A glutamine on an exposed helix sits at the heart of this site, within reach of all three binding loops (CDRs) of the starting nanobody. The target is a flavodoxin-like domain-containing protein from Pseudomonadota. Every structure and binding outcome here is predicted, not measured.

Target sequence: MKLAILVGTMTGTAQLCAQEIELALDGDGVQVETLMMDKLHPSVFARRERVYLICTSTYGQGDVPDNAKAFYQALCSERPGLGGVRYGVFGLGDRTYVETFNFGGKRFDDILSELGAERIGERYTHDASSGTLPEELAVEWARKWLEKVRERLSQPA

Starting nanobody: QVQLVETGGGLVQAGGSLRLSCAASGNTDDIYSSGWFRQAPGKQRELVAAIYGSDFIRYADSVKGRFTISRDNTKGSVYLQMNSLKPEDTAVYYCAAYVLDPDGRLVRYWGRGTQVTVSS

In silico complex, binder last:
Amino acid sequence: MKLAILVGTMTGTAQLCAQEIELALDGDGVQVETLMMDKLHPSVFARRERVYLICTSTYGQGDVPDNAKAFYQALCSERPGLGGVRYGVFGLGDRTYVETFNFGGKRFDDILSELGAERIGERYTHDASSGTLPEELAVEWARKWLEKVRERLSQPA
Amino acid sequence: QVQLVETGGGLVQAGGSLRLSCAASGNTDDIYSSGWFRQAPGKQRELVAAIYGSDFIRYADSVKGRFTISRDNTKGSVYLQMNSLKPEDTAVYYCAAYVLDPDGRLVRYWGRGTQVTVSS
């Protein structure tokens, strides 16, 4: 199984989470790679043999991070068909932004599903105001999410 | 493409200090972020501290206030100042460098590690 973690980050927190997930999941028939959204175009999803994990923070009052803006805008404007793409979302946010909590992850979830991609499992929403370090929780969540991915991939298309 | 060499490990009494250094060689201009990890016997390797992007720094909770990560951009070196050391800090410490390739892939390189032993 191939997993690509796509990272949107302002300050490195989402990168840290992605790298902890990669360290924990890579091996035992799983090939994990981490891609920073800085250099991505929607054509990254052309490899249908991969499962994708969107690992992203939220900037300001609900925007995607700066390194993710071009990638997100290209998804919205070019609107490629993403039928057969499977993904999960690990989102970071802060509940002090009540109306826009975790909107970075939400924006990717919304556009990917609108374009025909299938989300596996629930979108994860981390709350920075909770005082819990997201990298500590990321691995536990990702292991459970990977079980759902394996279950889904064992089913007919 | 990138080789990392850690120095500065050793034996120290509890409450003491050590400074670890990580020298990078090879295609060091492509380094996107750097960090320190540690592995105690029988445990998984864990993050200690990292520098992401230009200035973002992360610490594990267990080391906050005691450890300081820094970078010399002129030399491409990364340092870990470890103060108020505890026996629980005993581990092999690994430097990590993350290189961003033209396709956006983030590739991690490990140093060989340096032993830190804190005696009570």

Numbering runs sequentially along each chain, not by an antibody scheme. The glutamine is target Gln15, whose helix also carries Gln19, Glu22 and the hydrophobic Leu16 and Leu23. The binder's CDR1 meets Gln15, CDR2 covers the target's Thr11–Gly12 loop, and CDR3 pairs with the target strand bearing Thr34 and Met36. Each trial is built on, and compared with, the best design so far, called the baseline.

In trial 1, predicted binding under p.Tyr52Phe is improved. This CDR2 ring loses its hydroxyl and stays against target Gly12 and Gln15, while both it and binder Arg58 leave target Leu16. Lost contacts do not explain a gain, though a less polar ring may be cheaper to bury. Phe52 enters the baseline.

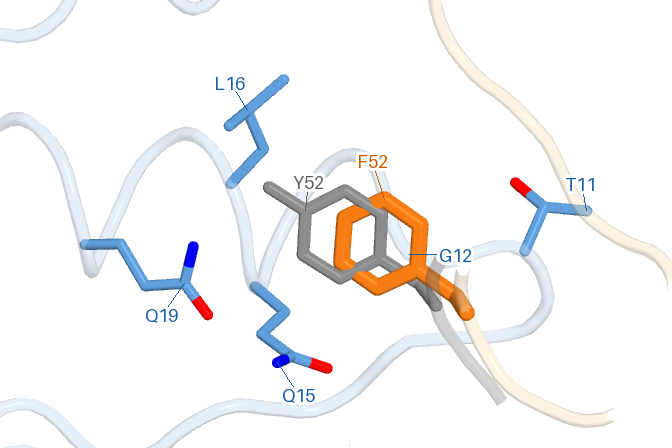
The p.Tyr52Phe site, with the old side chain gray, the new one orange, and target residues including Gly12, Gln15 and Leu16 blue. In every panel, a dashed line is a polar contact in that particular model; the text goes by what most predictions agree on, which may be fewer bonds.

Trial 2 flags p.Phe52Pro as probably indistinguishable from the baseline in predicted binding. Proline keeps target Gly12 but gives up Gln15. Elsewhere, binder Phe37 reaches target Leu23 and binder Arg58 reaches target Leu16 and Leu133, while CDR3 sheds some packing. These shifts may offset one another. The baseline keeps Phe52.

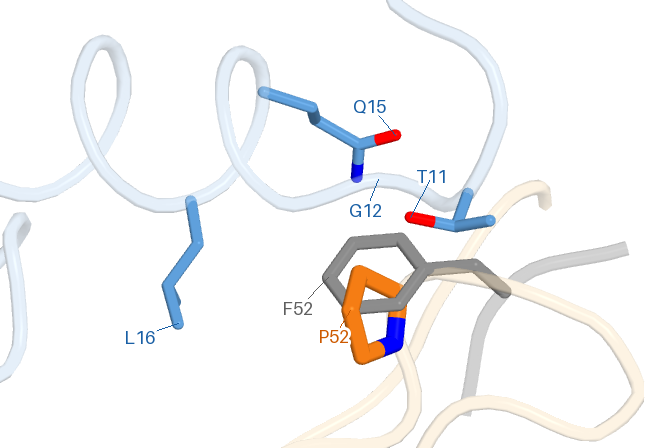
Substitution p.Phe52Pro beside target Gly12 and Gln15.

In trial 3, it seems that p.Tyr32Ile/p.Phe52Asp is strongly unfavorable to predicted binding. Both original rings rest on target Gln15, and Tyr32, in CDR1, also covers target Met36. The variant cannot be placed reliably. Burying a carboxylate could be costly, but neither substitution is isolated, and both are dropped.

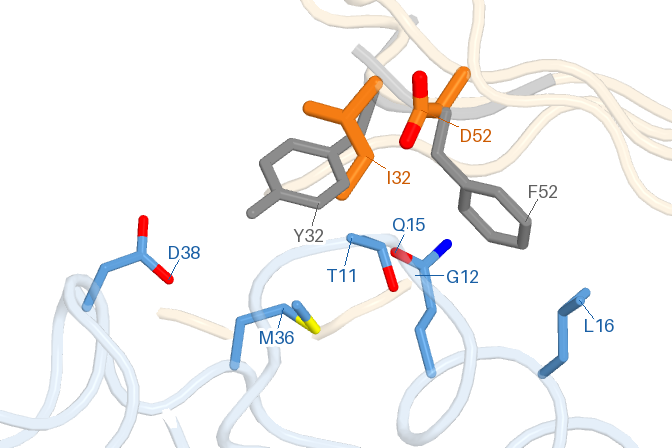
Substitutions p.Tyr32Ile/p.Phe52Asp with target Gly12, Gln15 and Met36.

The p.Tyr32Asp/p.Leu106Phe variant of trial 4 looks, as modelled, like a worse binder than the baseline. Asp32 trades ring packing for hydrogen bonds to target Gln15 and Gln19, and Phe106 retains the leucine's CDR3 contacts. However, the pose shifts, separating binder Leu47 from target Leu16 and binder Phe52 from target Gly12. Extra bulk at 106 might displace the binder, although either change could contribute. Neither is kept.

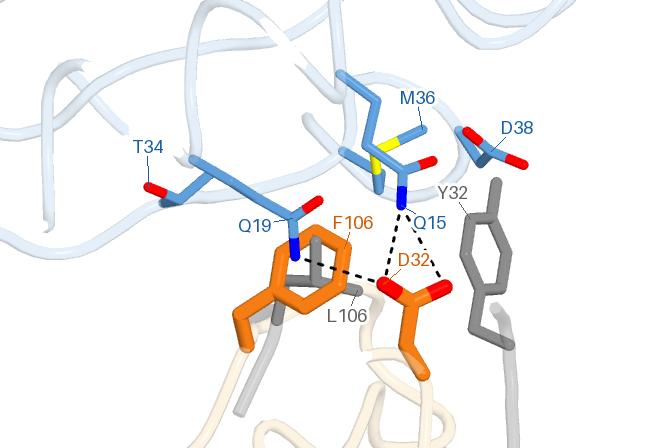
Substitutions p.Tyr32Asp/p.Leu106Phe with target Gln15, Gln19, Thr34 and Met36.

Computationally, the binder carrying p.Tyr98Glu/p.Arg105Lys in trial 5 binds much less favorably than the baseline. In the baseline's CDR3, Tyr98 lies against target Gln19, and Arg105 against target Glu33 and Leu35. No trustworthy complex emerges. A new carboxylate may be unwelcome beside this glutamate-rich helix, but the lysine's share is unknown. The pair is discarded.

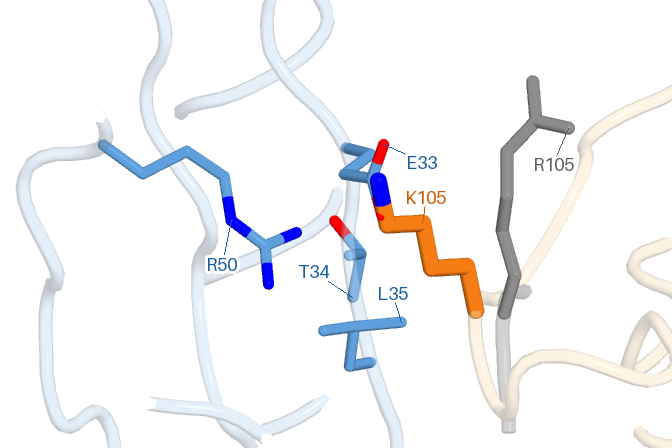
Substitution p.Arg105Lys laid onto the earlier design's pose, near target Glu33 and Leu35.

In trial 6, computed binding under p.Tyr32Asp/p.Asp103Thr is improved. Asp32 replaces packing against target Gln15 and Met36 with a hydrogen bond to Gln15, whose amide is a natural donor for a carboxylate. CDR3 position 103 only grazes target Lys39 and Leu40, before and after. Binder Phe37, Phe52 and Phe56 gain packing against target Leu23, Leu16 and Gly12, respectively, suggesting a snugger fit. Credit cannot be divided, and both substitutions join the baseline.

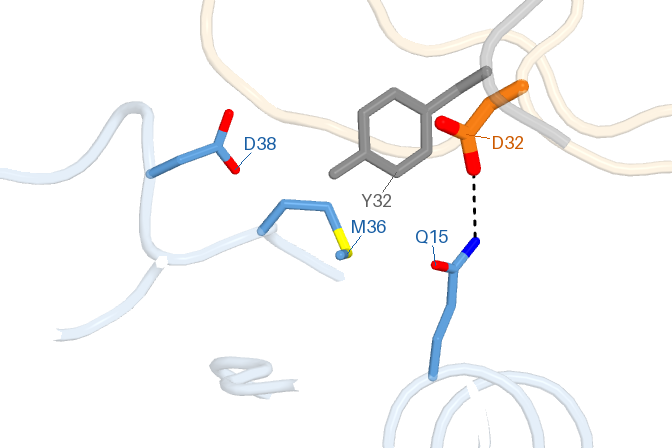
Substitution p.Tyr32Asp with target Gln15, Met36 and Asp38.

Trial 7 flags p.Phe56Tyr/p.Leu100His as probably far looser than the baseline in predicted binding. Phe56, in CDR2, covers target Thr11, Gly12 and Thr13, while Leu100, in CDR3, meets target Met36. Both changes add polarity to hydrophobic side chains, a plausible cost, but there is no dependable pose to inspect. The baseline stands.

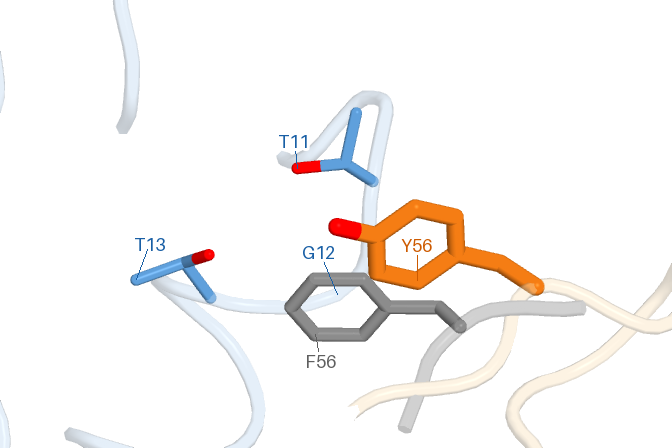
Substitution p.Phe56Tyr with target Thr11, Gly12 and Thr13.

The p.Ser33Phe/p.Arg108Asn variant of trial 8 looks like a worse binder in the prediction. Binder Arg108 does several jobs on the target helix: it hydrogen-bonds to the Gln19 backbone, forms a salt bridge with Glu22 and lies against Leu23. The shorter, neutral asparagine offers only hydrogen bonds to Gln19 and Glu22. Phe33 finds no lasting partner, and binder Asp32 loses target Gln15. New contacts elsewhere apparently fail to compensate, and neither substitution stays.

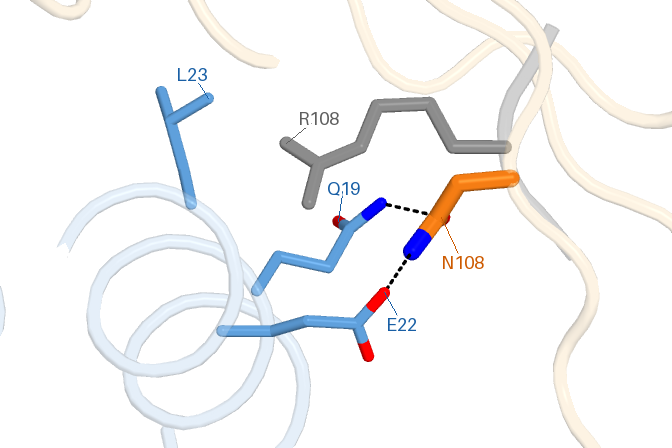
Substitution p.Arg108Asn with target Gln19, Glu22 and Leu23.

In trial 9, p.Phe56Tyr, placed alone in the baseline, seems strongly unfavorable to predicted binding. The ring abandons target Thr11, Gly12 and Thr13 and hydrogen-bonds to target Glu135. Glycine leaves its backbone exposed for a flat ring to cover, and the new bond probably cannot repay that lost packing. Binder Phe56 stays.

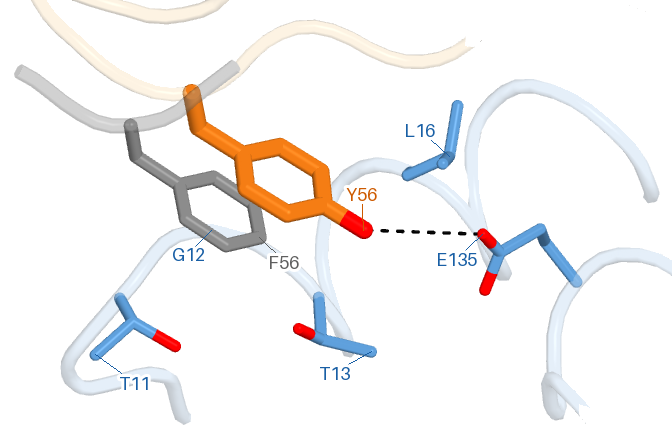
Substitution p.Phe56Tyr with target Thr11, Gly12, Thr13 and Glu135.

Computationally, the binder carrying p.Tyr98Phe/p.Arg108Lys in trial 10 compares very unfavorably with the baseline. Phe98 still touches target Gln19, and Lys108 keeps target Glu22 and Leu23. Missing are the arginine's hydrogen bond to the target Gln19 backbone and the salt bridge from binder Arg58 to target Glu135. Charge alone may not suffice at 108, though the lost hydroxyl at 98 could also matter. Both changes are dropped.

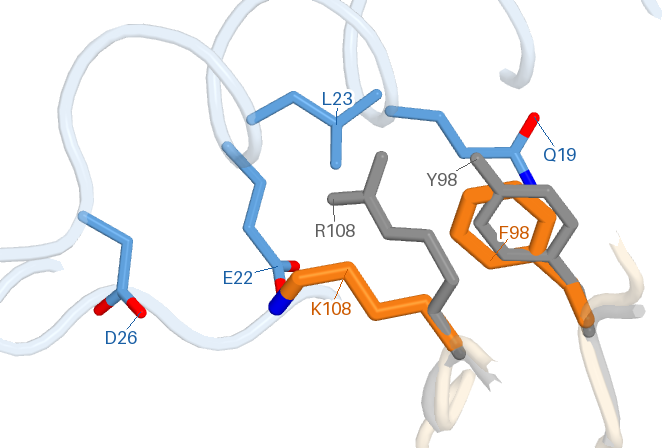
Substitutions p.Tyr98Phe/p.Arg108Lys with target Gln19, Glu22 and Leu23.

In trial 11, predicted binding under p.Phe56Tyr/p.Leu106Asn is severely impaired. Binder Leu106 nestles among target Gln15, Thr34 and Met36, where a small amide would probably pack poorly. Yet the variant's placement is uncertain, and Tyr56 alone causes a large loss, so the asparagine cannot be judged. The baseline is unchanged.

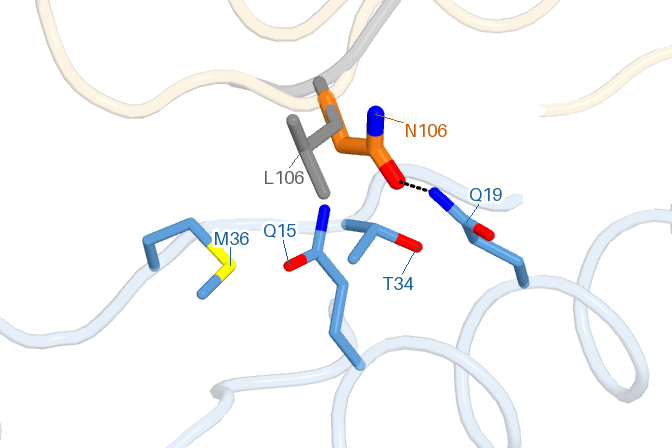
Substitution p.Leu106Asn with target Gln15, Thr34 and Met36.

Trial 12 flags p.Ser33Arg/p.Arg108Lys as probably much looser in computed binding. Little Ser33, in CDR1, skims target Gln15 and Gln19, so arginine may crowd that helix. Lysine at 108 again lacks arginine's broad hydrogen-bonding head. Without a credible pose, both ideas remain conjecture, and the pair is set aside.

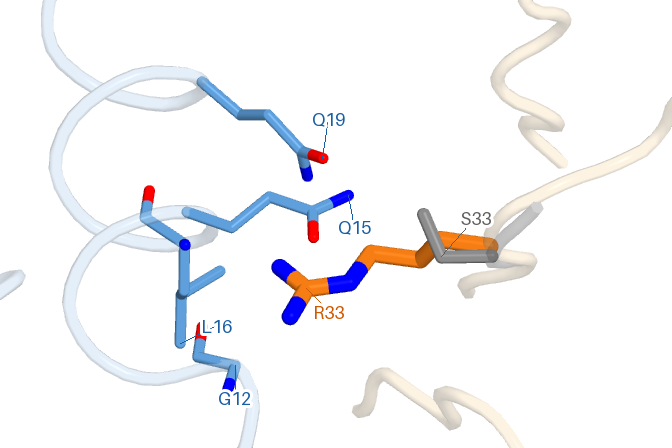
Substitution p.Ser33Arg laid onto the earlier design's pose, near target Gln15 and Gln19.

In trial 13, it seems that p.Phe56Tyr/p.Leu100Met is highly unfavorable to modelled binding. Met100 meets target Met36 as leucine does. Tyr56 now touches target Thr11 and hydrogen-bonds to Thr13, but again fails to cover Gly12. That shared loss with trial 9 suggests the glycine contact matters. Neither substitution is retained.

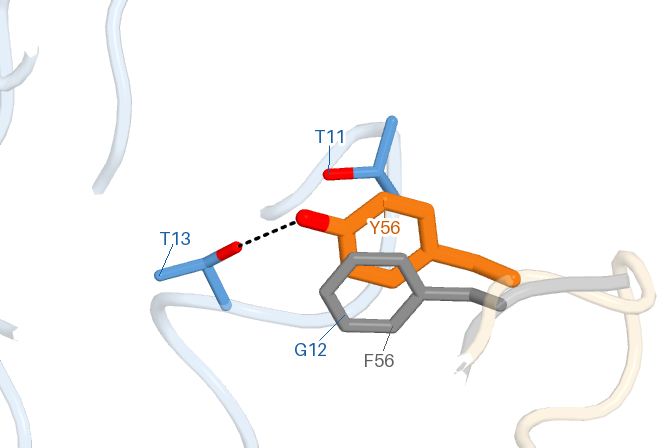
Substitution p.Phe56Tyr beside target Thr11, Gly12 and Thr13.

The p.Asp32Asn/p.Ser34Thr variant of trial 14 looks neither better nor worse than the baseline in predicted binding. Asn32 preserves the hydrogen bond to target Gln15, suggesting that a negative charge is dispensable here. Binder position 34 has no steady partner either way, and binder Arg108 loses its packing against target Leu23. The baseline remains.

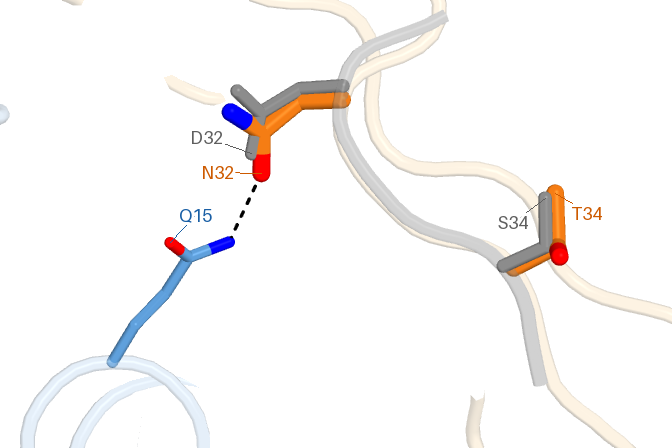
Substitutions p.Asp32Asn/p.Ser34Thr with target Gln15.

Computationally, the binder carrying p.Arg58Tyr in trial 15 binds less favorably than the baseline. The tyrosine keeps this CDR2 position against target Leu16 and Glu135, but loses the hydrogen bond to target Thr13 and replaces the Glu135 salt bridge with a hydrogen bond. A cation probably suits this acidic spot better. Arg58 stays.

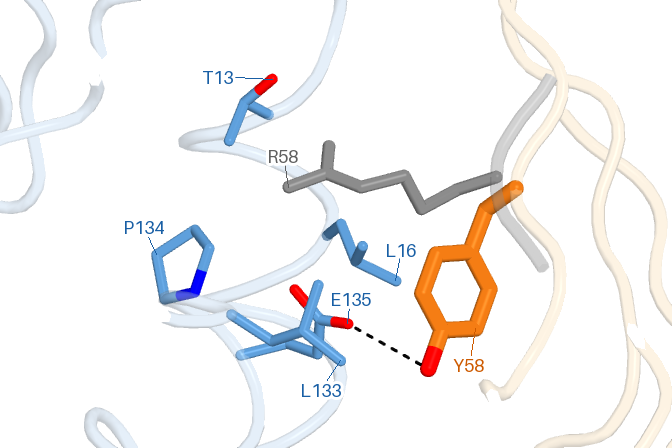
Substitution p.Arg58Tyr with target Thr13, Leu16 and Glu135.

In trial 16, expected binding under p.Pro102Glu/p.Gly104Ile is impaired. In CDR3, Pro102 brushes target Lys39, whereas glutamate finds no stable contact. Ile104 keeps the backbone hydrogen bond to target Met36 and adds packing against Lys39 and Leu40. The contacts leave the loss unexplained, but proline and glycine may help shape the turn. Both remain in the baseline.

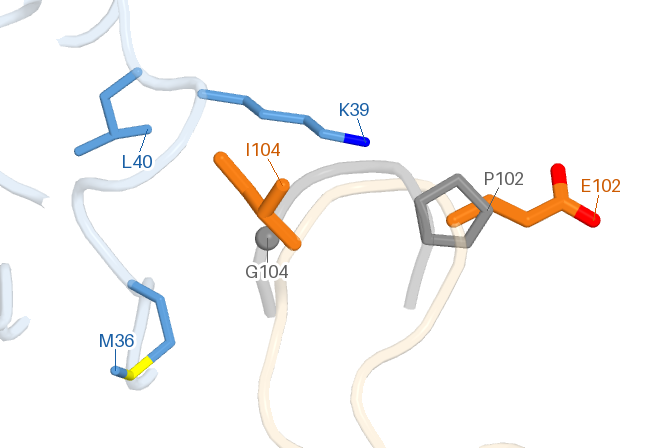
Substitutions p.Pro102Glu/p.Gly104Ile with target Met36, Lys39 and Leu40.

Trial 17 flags p.Gly104Lys as probably far looser than the baseline in predicted binding. The backbone bond to target Met36 survives, and lysine adds contact with target Asp38. Since both replacements at 104 gain contacts in variants that fare worse, the loop may need backbone angles that glycine adopts most easily. Gly104 is kept.

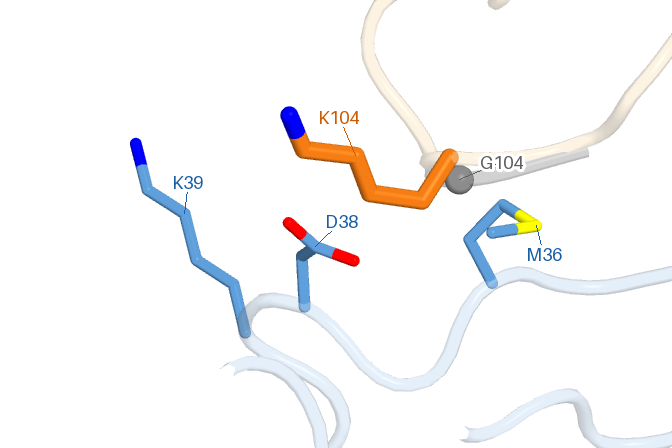
Substitution p.Gly104Lys with target Met36, Asp38 and Lys39.

In trial 18, it seems that p.Thr28Ile/p.Gly53Lys is strongly favorable to predicted binding. Neither position, 28 in CDR1 or 53 in CDR2, holds a steady target contact before or after. Neighboring binder Ser54, however, now rests against target Thr11 and hydrogen-bonds to its backbone, while binder Arg58 loses its bond to target Thr13. An indirect reshaping of CDR2 is plausible, but neither substitution is isolated. Both are carried forward.

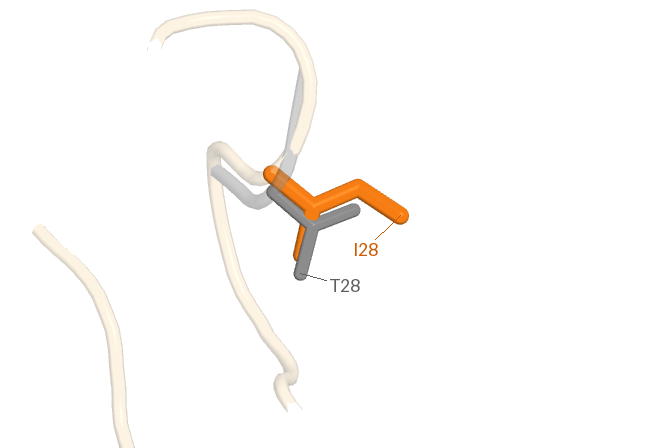
Substitution p.Thr28Ile, with no target residue close enough to draw.

The best design overall is thus p.Thr28Ile/p.Tyr32Asp/p.Tyr52Phe/p.Gly53Lys/p.Asp103Thr. It has a confidently modelled interface and is predicted to bind far better than the starting nanobody.

Final sequence: QVQLVETGGGLVQAGGSLRLSCAASGNIDDIDSSGWFRQAPGKQRELVAAIFKSDFIRYADSVKGRFTISRDNTKGSVYLQMNSLKPEDTAVYYCAAYVLDPTGRLVRYWGRGTQVTVSS

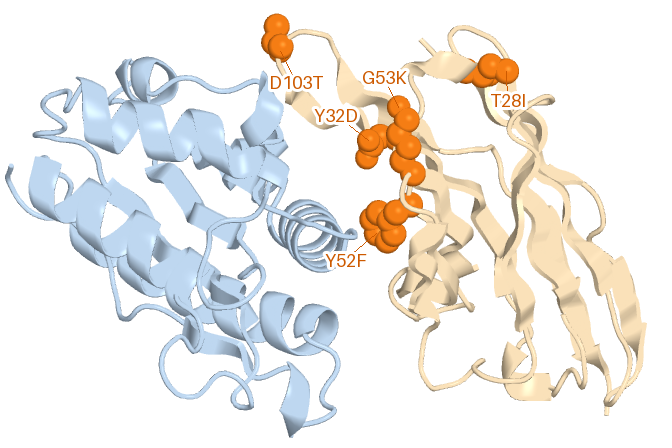
The final complex, with the target pale blue, the binder pale orange and side chains that differ from the start as orange spheres.

Against this target, the predictions favor a CDR2 that covers the target's Thr11–Gly12 loop with nonpolar rings: phenylalanine at 56 and at 52, where proline is also tolerated. Beside them, binder Ser54 bonds to the target backbone and binder Arg58 pairs with target Glu135. Along the helix, they favor aspartate or asparagine at binder 32 for target Gln15, and retaining binder Ser33 and Tyr98 at target Gln19 and binder Arg108 at target Glu22 and Leu23, although that evidence comes from paired substitutions. At the strand, they favor backbone pairing through binder Gly104 and Leu106, with the leucines at 100 and 106 covering target Met36. Binder Ile28 and Lys53 are favored together despite making no steady contact.

The predictions argue against tyrosine at binder 56 or 58 and a bulky side chain at 104. Less conclusively, they disfavor acidic residues at 52 or 98, large ones at 33, and replacing Leu106 or Arg108. On this surface, they tend to reward preserved packing and loop shape over an extra contact that puts either at risk.